Biochemist: The target is a reverse transcriptase N-terminal domain-containing protein from Bangiaceae: MMKWNNIVWKDKEIWLYKFQRKIFNLSKMGDMKTVFFIQKQLIEHENAKFLAVRKVTQDNLGKRTAGVDGISLLTPDERMDLVKNIKIDQHSDKILRVTIPKPNGSVRNLGIPTIRDRAKQCLVKFALEPQYEAFF

The starting minibinder is: EEDEEEEDEDEEFEKDYQDFKSLLRILIRYSKKGLKALKENLEEIEEEIEEEEGNGEDKEEDEELKKQIEEIIEYLEQVKKESENLLQ

Structure prediction before any mutation:
Amino acid sequence: MMKWNNIVWKDKEIWLYKFQRKIFNLSKMGDMKTVFFIQKQLIEHENAKFLAVRKVTQDNLGKRTAGVDGISLLTPDERMDLVKNIKIDQHSDKILRVTIPKPNGSVRNLGIPTIRDRAKQCLVKFALEPQYEAFF
Amino acid sequence: EEDEEEEDEDEEFEKDYQDFKSLLRILIRYSKKGLKALKENLEEIEEEIEEEEGNGEDKEEDEELKKQIEEIIEYLEQVKKESENLLQ
């Protein structure tokens, strides 16, 4: 029903900003019970999941050589599936072994974290960063 | 009854706090795993760049890849450090 290319990102970005500002202010006030509750809501929210997947799949450093961030690009449908299925748990994927061309025409093997694990990281960081900024 | 509600709130807080600590440990573990792999990539690329002295096009391409990897490493190092600080 919803397709990746039709998403209105502005509303999700505003939502995240408001949630992060709330976490920051509550952390400053020392209301850690509410901070932990709101952090849990953020991590479970679809908006945060969409923004995390976007960040790890679209905000790469460039496309000149299919760099590290570009090698495991997901199709729009795969990005939607990742958003639907992302869950913070104890599981981590094996490191991906990918090949990219060297300048001399041969190939280079790289070990990179999967897009799924990087998205989980990003999602959790959305919740923790405003708390860290309030204290440090 | 009010005492039961207060105990339920204390139990909920303790659960949320344990969930928070679990998130920090997960984030640290993901960061360590990614950092190990990326630092191994970086060492390999740096050796290849040294061997490419005298071929500016090959060296420039590998320097760009090195920069991309270094930026991801810096991000993961920051995430790991912040999570470790919050866990203390």
């Amino acid at each position: 029903m919803m397709k990746w290319n039709n998403i209105v990102w502005k509303d999700k970005e505003i939502w995240l900003y408001k949630f992060q500002r709330k976490i920051f202010n509550l952390s400053k006030m020392g209301d850690m019970k509410t901070v932990f509750f709101i952090q849990k809501q953020l991590i479970e929210h679809e908006n945060a999941k969409f923004l995390a997947v976007r960040k790890v799949t679209q905000d790469n450093l460039g496309k000149r050589t299919a760099g590290v961030d570009g090698i495991s690009l997901l199709t729009p449908d795969e990005r939607m599936d990742l958003v639907k299925n992302i869950k913070i748990d104890q599981h981590s994927d094996k490191i991906l072994r990918v090949t990219i061309p060297k300048p001399n025409g041969s190939v280079r093997n790289l070990g990179i974290p999967t897009i799924r694990d990087r998205a989980k990281q990003c999602l959790v960081k959305f919740a923790l960063e405003p708390q860290y900024e309030a204290f440090f | 009854e009010e005492d039961e509600e207060e105990e339920d709130e204390d139990e909920e807080f303790e659960k949320d706090y344990q969930d928070f600590k679990s998130l920090l440990r997960i984030l640290i573990r993901y960061s360590k795993k990614g950092l190990k792999a990326l630092k191994e990539n970086l060492e390999e690329i740096e050796e290849e760049i040294e061997e490419e002295e005298g071929n500016g096009e090959d060296k420039e391409e590998d320097e760009e890849l090195k920069k991309q990897i270094e930026e991801i490493i810096e991000y993961l190092e920051q995430v790991k450090k912040e999570s470790e600080n919050l866990l203390q």

Structural biologist: All structures and binding outcomes here are computed predictions, not measurements.

Biochemist: What does E44K, in the binder's first helix, do?

Structural biologist: Predicted affinity decreases. E44 only grazes target N109, and with lysine the binder cannot be placed reliably. Charge reversal may be unwelcome near the target's basic K102 and R108.

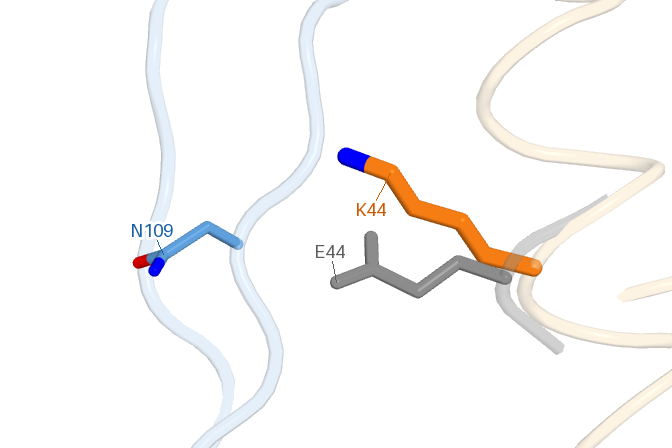
E44K beside target N109, with the old side chain gray, the new one orange and the target blue. Throughout, dashed lines are the polar contacts of just the one model drawn; some don't hold up in repeat predictions, and the text doesn't count them.

Biochemist: And F13Y with N41Q, in the same helix?

Structural biologist: The pair scores far below the baseline. F13 rests against target K33 and F36, while N41 contacts target L110 and hydrogen-bonds to the G111 backbone. An added hydroxyl or a longer amide could upset either fit, but no dependable complex emerges to show which.

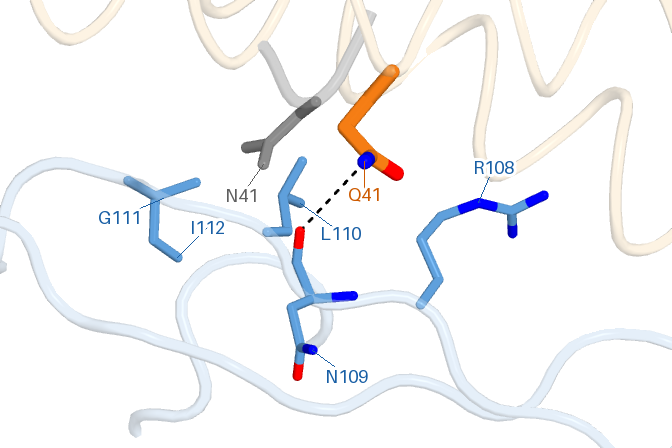
N41Q with target residues R108 through I112.

Biochemist: What about I69A, in the second helix?

Structural biologist: It is expected to be a much weaker binder. I69 lies against target V68, and the alanine variant has no clear binding mode. Trimming the side chain probably removes hydrophobic packing.

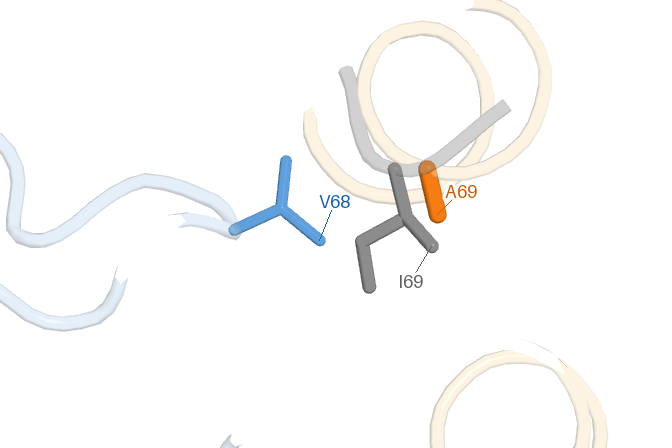
I69A beside target V68.

Biochemist: How do F13D and A37G fare together?

Structural biologist: The calculation strongly disfavors them, leaving the binder's placement uncertain. Aspartate puts a charge where a ring meets target F36. Glycine removes the methyl touching target I95 and G111 and may loosen the first helix. Either could be responsible.

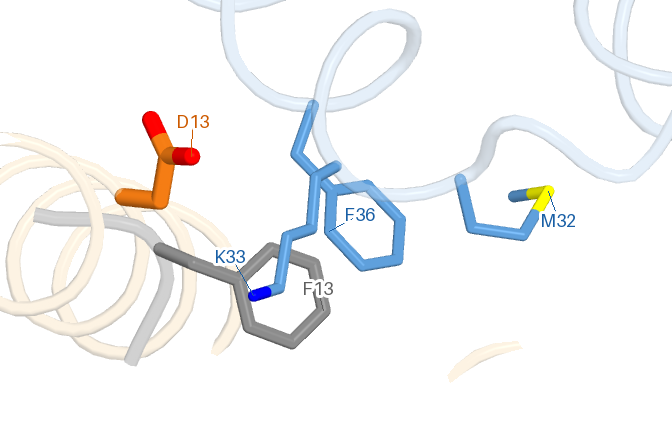
F13D with target M32, K33 and F36.

Biochemist: And Q68H with E71P?

Structural biologist: These are predicted to diminish binding. Q68 contacts target L61, E71 has no consistent partner, and the variant cannot be docked with confidence. Proline may disrupt the second helix, although its effect isn't separated from the histidine's.

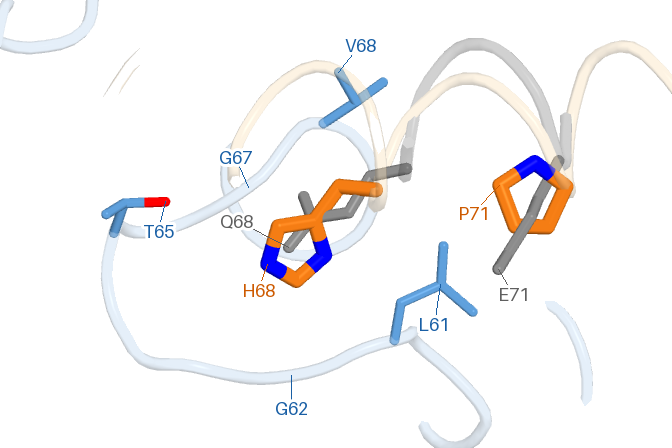
Q68H and E71P laid onto the earlier design's pose, with target L61, G62, T65, G67 and V68.

Biochemist: What happens with E48D and E64K?

Structural biologist: Predicted affinity increases, and both changes enter the baseline. In the first helix, the shorter D48 stops packing against target K102 but keeps the salt bridges to K102 and R108. In the second, E64 brushes target R64, whereas K64 has no lasting contact. These contacts don't explain the gain.

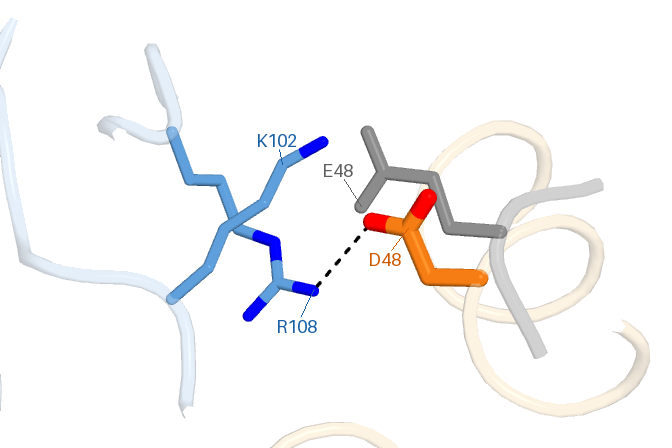
E48D with target K102 and R108.

Biochemist: From there, what does E44D do?

Structural biologist: It scores about level with the baseline and isn't kept. Faint contacts with target K102 and N109 disappear, as does binder R29's hydrogen bond to the target Q90 backbone. Given the lysine result, charge may matter more than reach at position 44.

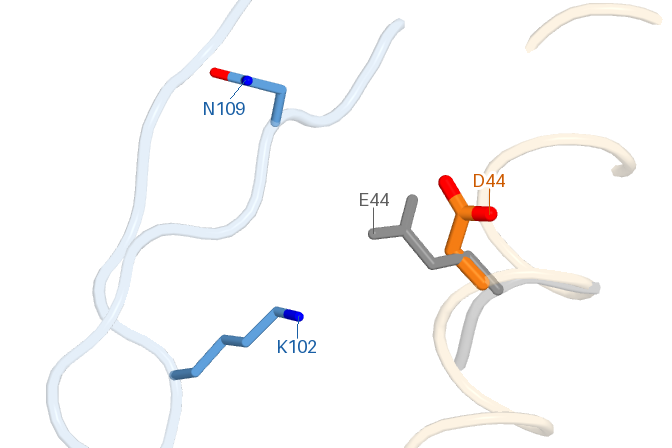
E44D with target K102 and N109.

Biochemist: How about A37V with E61Q?

Structural biologist: Predicted affinity decreases sharply. Valine keeps alanine's contact with target G111 but loses I95, and Q61 only skims target P103, where E61 packs. Binder K33 also loses its hydrogen bond to target S92, and binder I26 and L38 leave target D89 and P113, though L65 gains target V68. A branched residue at 37 may shift the helix, but this trial doesn't isolate it.

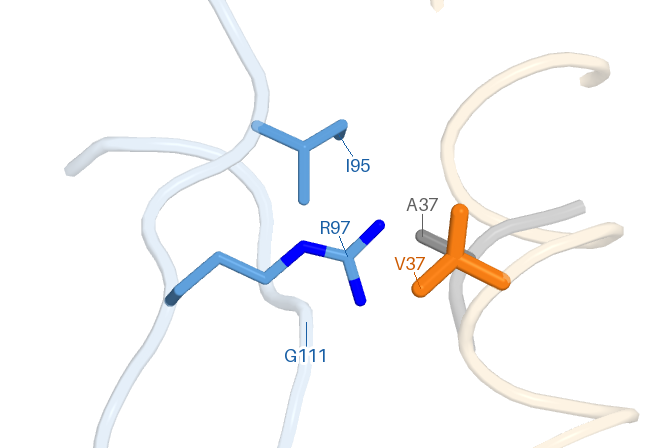
A37V with target I95, R97 and G111.

Biochemist: And G34N, in the first helix?

Structural biologist: The calculation disfavors it. Glycine lightly touches target I95 and P113. Asparagine packs against P113, but binder Y30 and A37 lose their packing with target H91 and G111, and binder E82 loses a salt bridge to target K125. The extra bulk may push the surfaces apart.

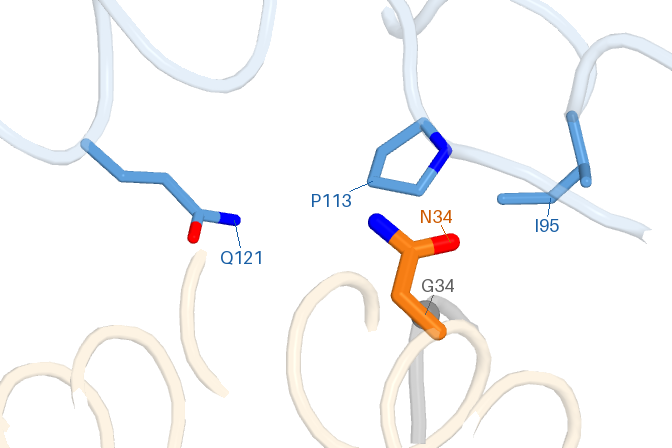
G34N with target I95, P113 and Q121.

Biochemist: What if E44D comes with E71D?

Structural biologist: Predicted affinity is essentially unchanged, so the baseline stands. Both shorter acids give up marginal contacts, with target K102 and N109 at position 44 and target N60 at 71. Binder I26 also leaves target D89. None of these contacts seems to contribute much.

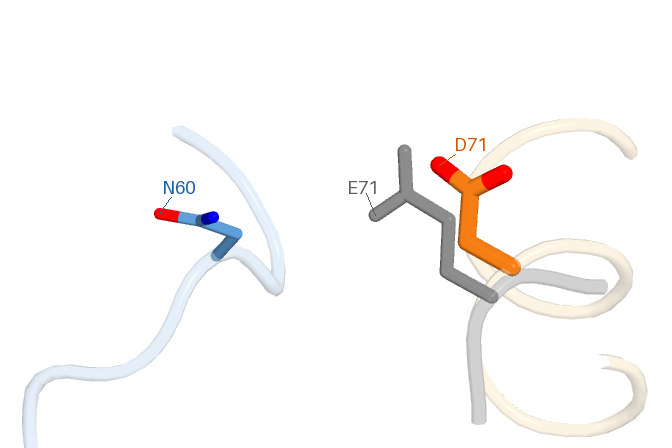
E71D beside target N60.

Biochemist: What comes of N41L with Q68T?

Structural biologist: That variant is expected to be a far weaker binder, and its modelled position is unreliable. Leucine's side chain cannot hydrogen-bond to the target G111 backbone, N41's partner, while Q68 has only a glancing contact with target R64. Position 41 is the likelier cause, though that is an inference.

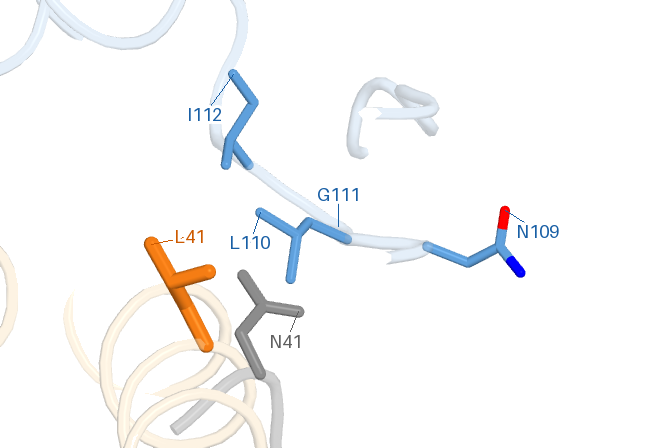
N41L with target residues N109 through I112.

Biochemist: And E71Y on its own?

Structural biologist: It scores below the baseline. A slight contact with target N60 becomes one with D59. Binder Y75 gains target C122 and binder K15 moves away from the like-charged target K40, but binder E61 loses target P103. These mixed shifts offer no clear explanation.

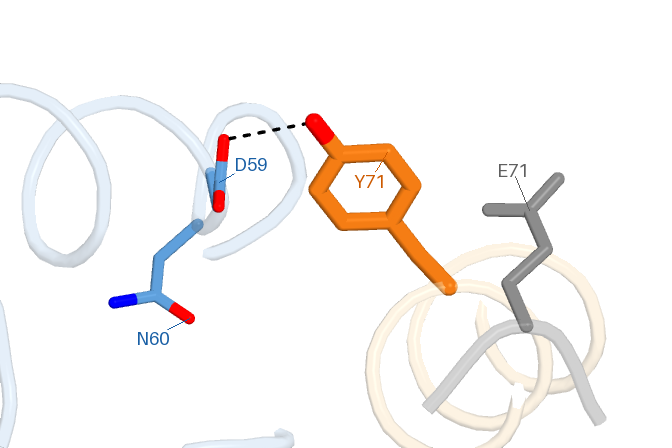
E71Y with target D59 and N60.

Biochemist: What does Y30I do in the first helix?

Structural biologist: It is predicted to boost binding and joins the baseline. Tyrosine hydrogen-bonds to target K120 and the D89 and H91 backbones, and lies against H91, S92, K120 and Q121. Isoleucine simply packs against target D117 and Q121. Meanwhile, binder S22 gains a backbone hydrogen bond to target Q90, and binder L23 and I69 gain target I43 and V68. The smaller side chain may let both helices settle better, outweighing the lost bonds.

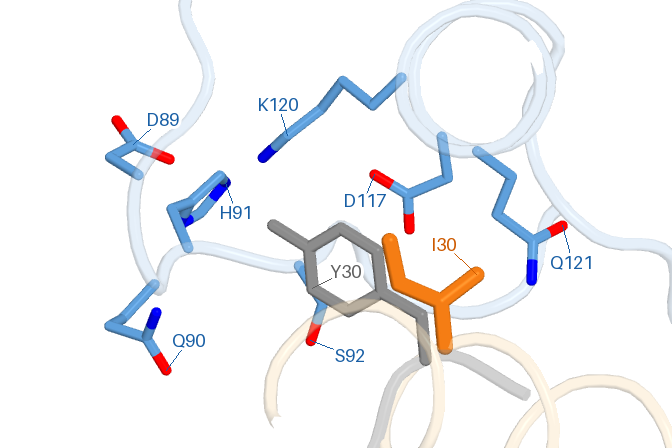
Y30I with target D89 through S92, D117, K120 and Q121.

Biochemist: And next door, R29G?

Structural biologist: Predicted affinity decreases. Arginine hydrogen-bonds to both the backbone and side chain of target Q90, and glycine replaces neither bond. The new S22 and I69 contacts also go, although binder I26 and I72 pick up target D89 and L61. A lost anchor and a more flexible helix are both plausible causes.

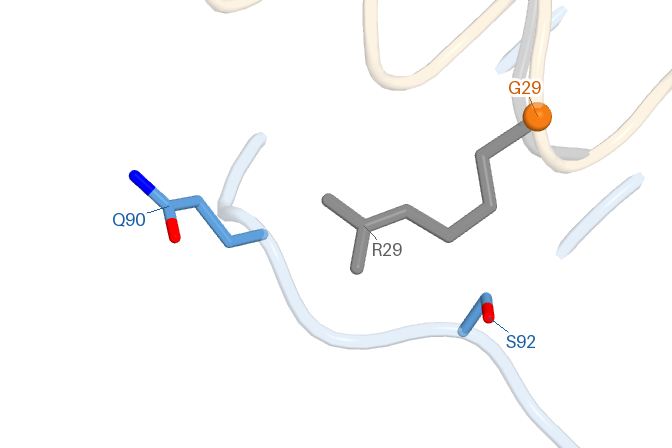
R29G with target Q90 and S92.

Biochemist: How does A37I with Y75E turn out?

Structural biologist: It is heavily disfavored by the calculation. I37 retains alanine's contacts with target I95 and G111, but E75 hardly reaches target K125, against which tyrosine packs. An opposite charge apparently doesn't guarantee a salt bridge. Losing the ring, adding bulk at 37, or both could explain the drop.

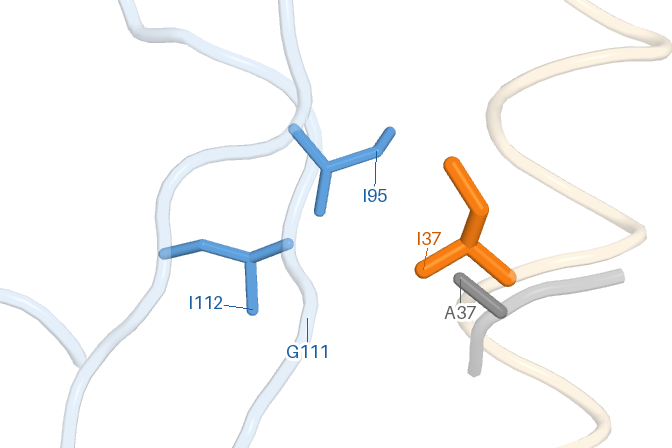
A37I with target I95, G111 and I112.

Biochemist: What about N41D with L76S?

Structural biologist: This pair scores above the baseline and is kept. D41 preserves the contact with target L110 and the hydrogen bond to the G111 backbone, and adds packing against G111. In the second helix, L76 only grazes target P113 and Q121, whereas S76 hydrogen-bonds to Q121. Binder I30 also gains target K120, while L27 loses target Q121. Keeping asparagine's shape and giving Q121 a polar partner may both help, but neither change is tested alone.

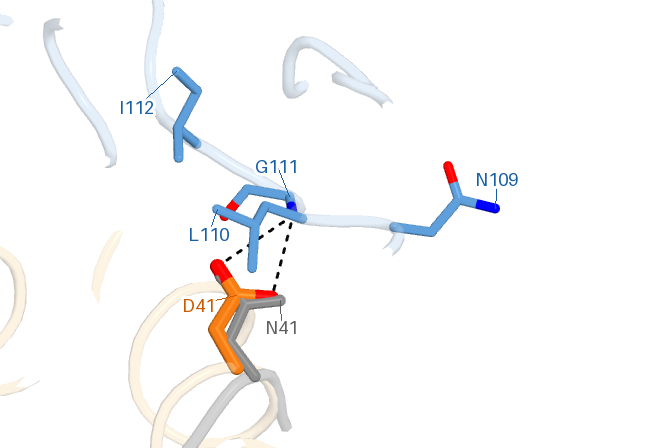
N41D with target residues N109 through I112.

Biochemist: Which design is best overall?

Structural biologist: The one carrying Y30I, N41D, E48D, E64K and L76S. Its interface is confidently modelled, and it is expected to be a much stronger binder than the start.

Its sequence is: EEDEEEEDEDEEFEKDYQDFKSLLRILIRISKKGLKALKEDLEEIEEDIEEEEGNGEDKEEDEKLKKQIEEIIEYSEQVKKESENLLQ

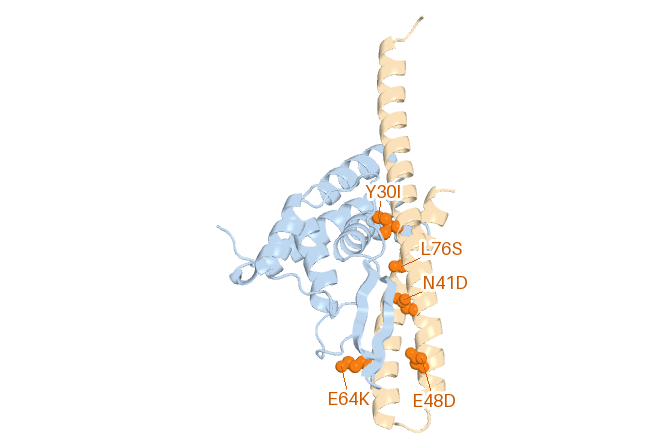
The final complex, with the target pale blue, the binder pale orange and side chains that differ from the start as orange spheres.

Biochemist: So what does this target want from a binder?

Structural biologist: The predictions favor two helices combining hydrophobic packing with polar anchors. Binder F13, Y17, F20, L23, L24, L27 and L86 cover the target helices around F36, I43, V124 and L128, though of these only F13 is varied. Binder acids at 16 and 19 pair with target K40, and those at 48 and 62 meet the basic patch of target K102 and R108.

Single changes support arginine over glycine at binder position 29, isoleucine over tyrosine at 30, glycine over asparagine at 34 and isoleucine over alanine at 69. Paired changes suggest, less firmly, alanine at 37, a short polar side chain at 41 for target G111, an aromatic ring at 75 for target K125 and serine at 76 for target Q121.

The predictions disfavor lysine at 44 and tyrosine at 71. They also caution against replacing F13, putting proline or new glycines within the helices, and adding bulk where the first helix passes target I95, G111 and P113.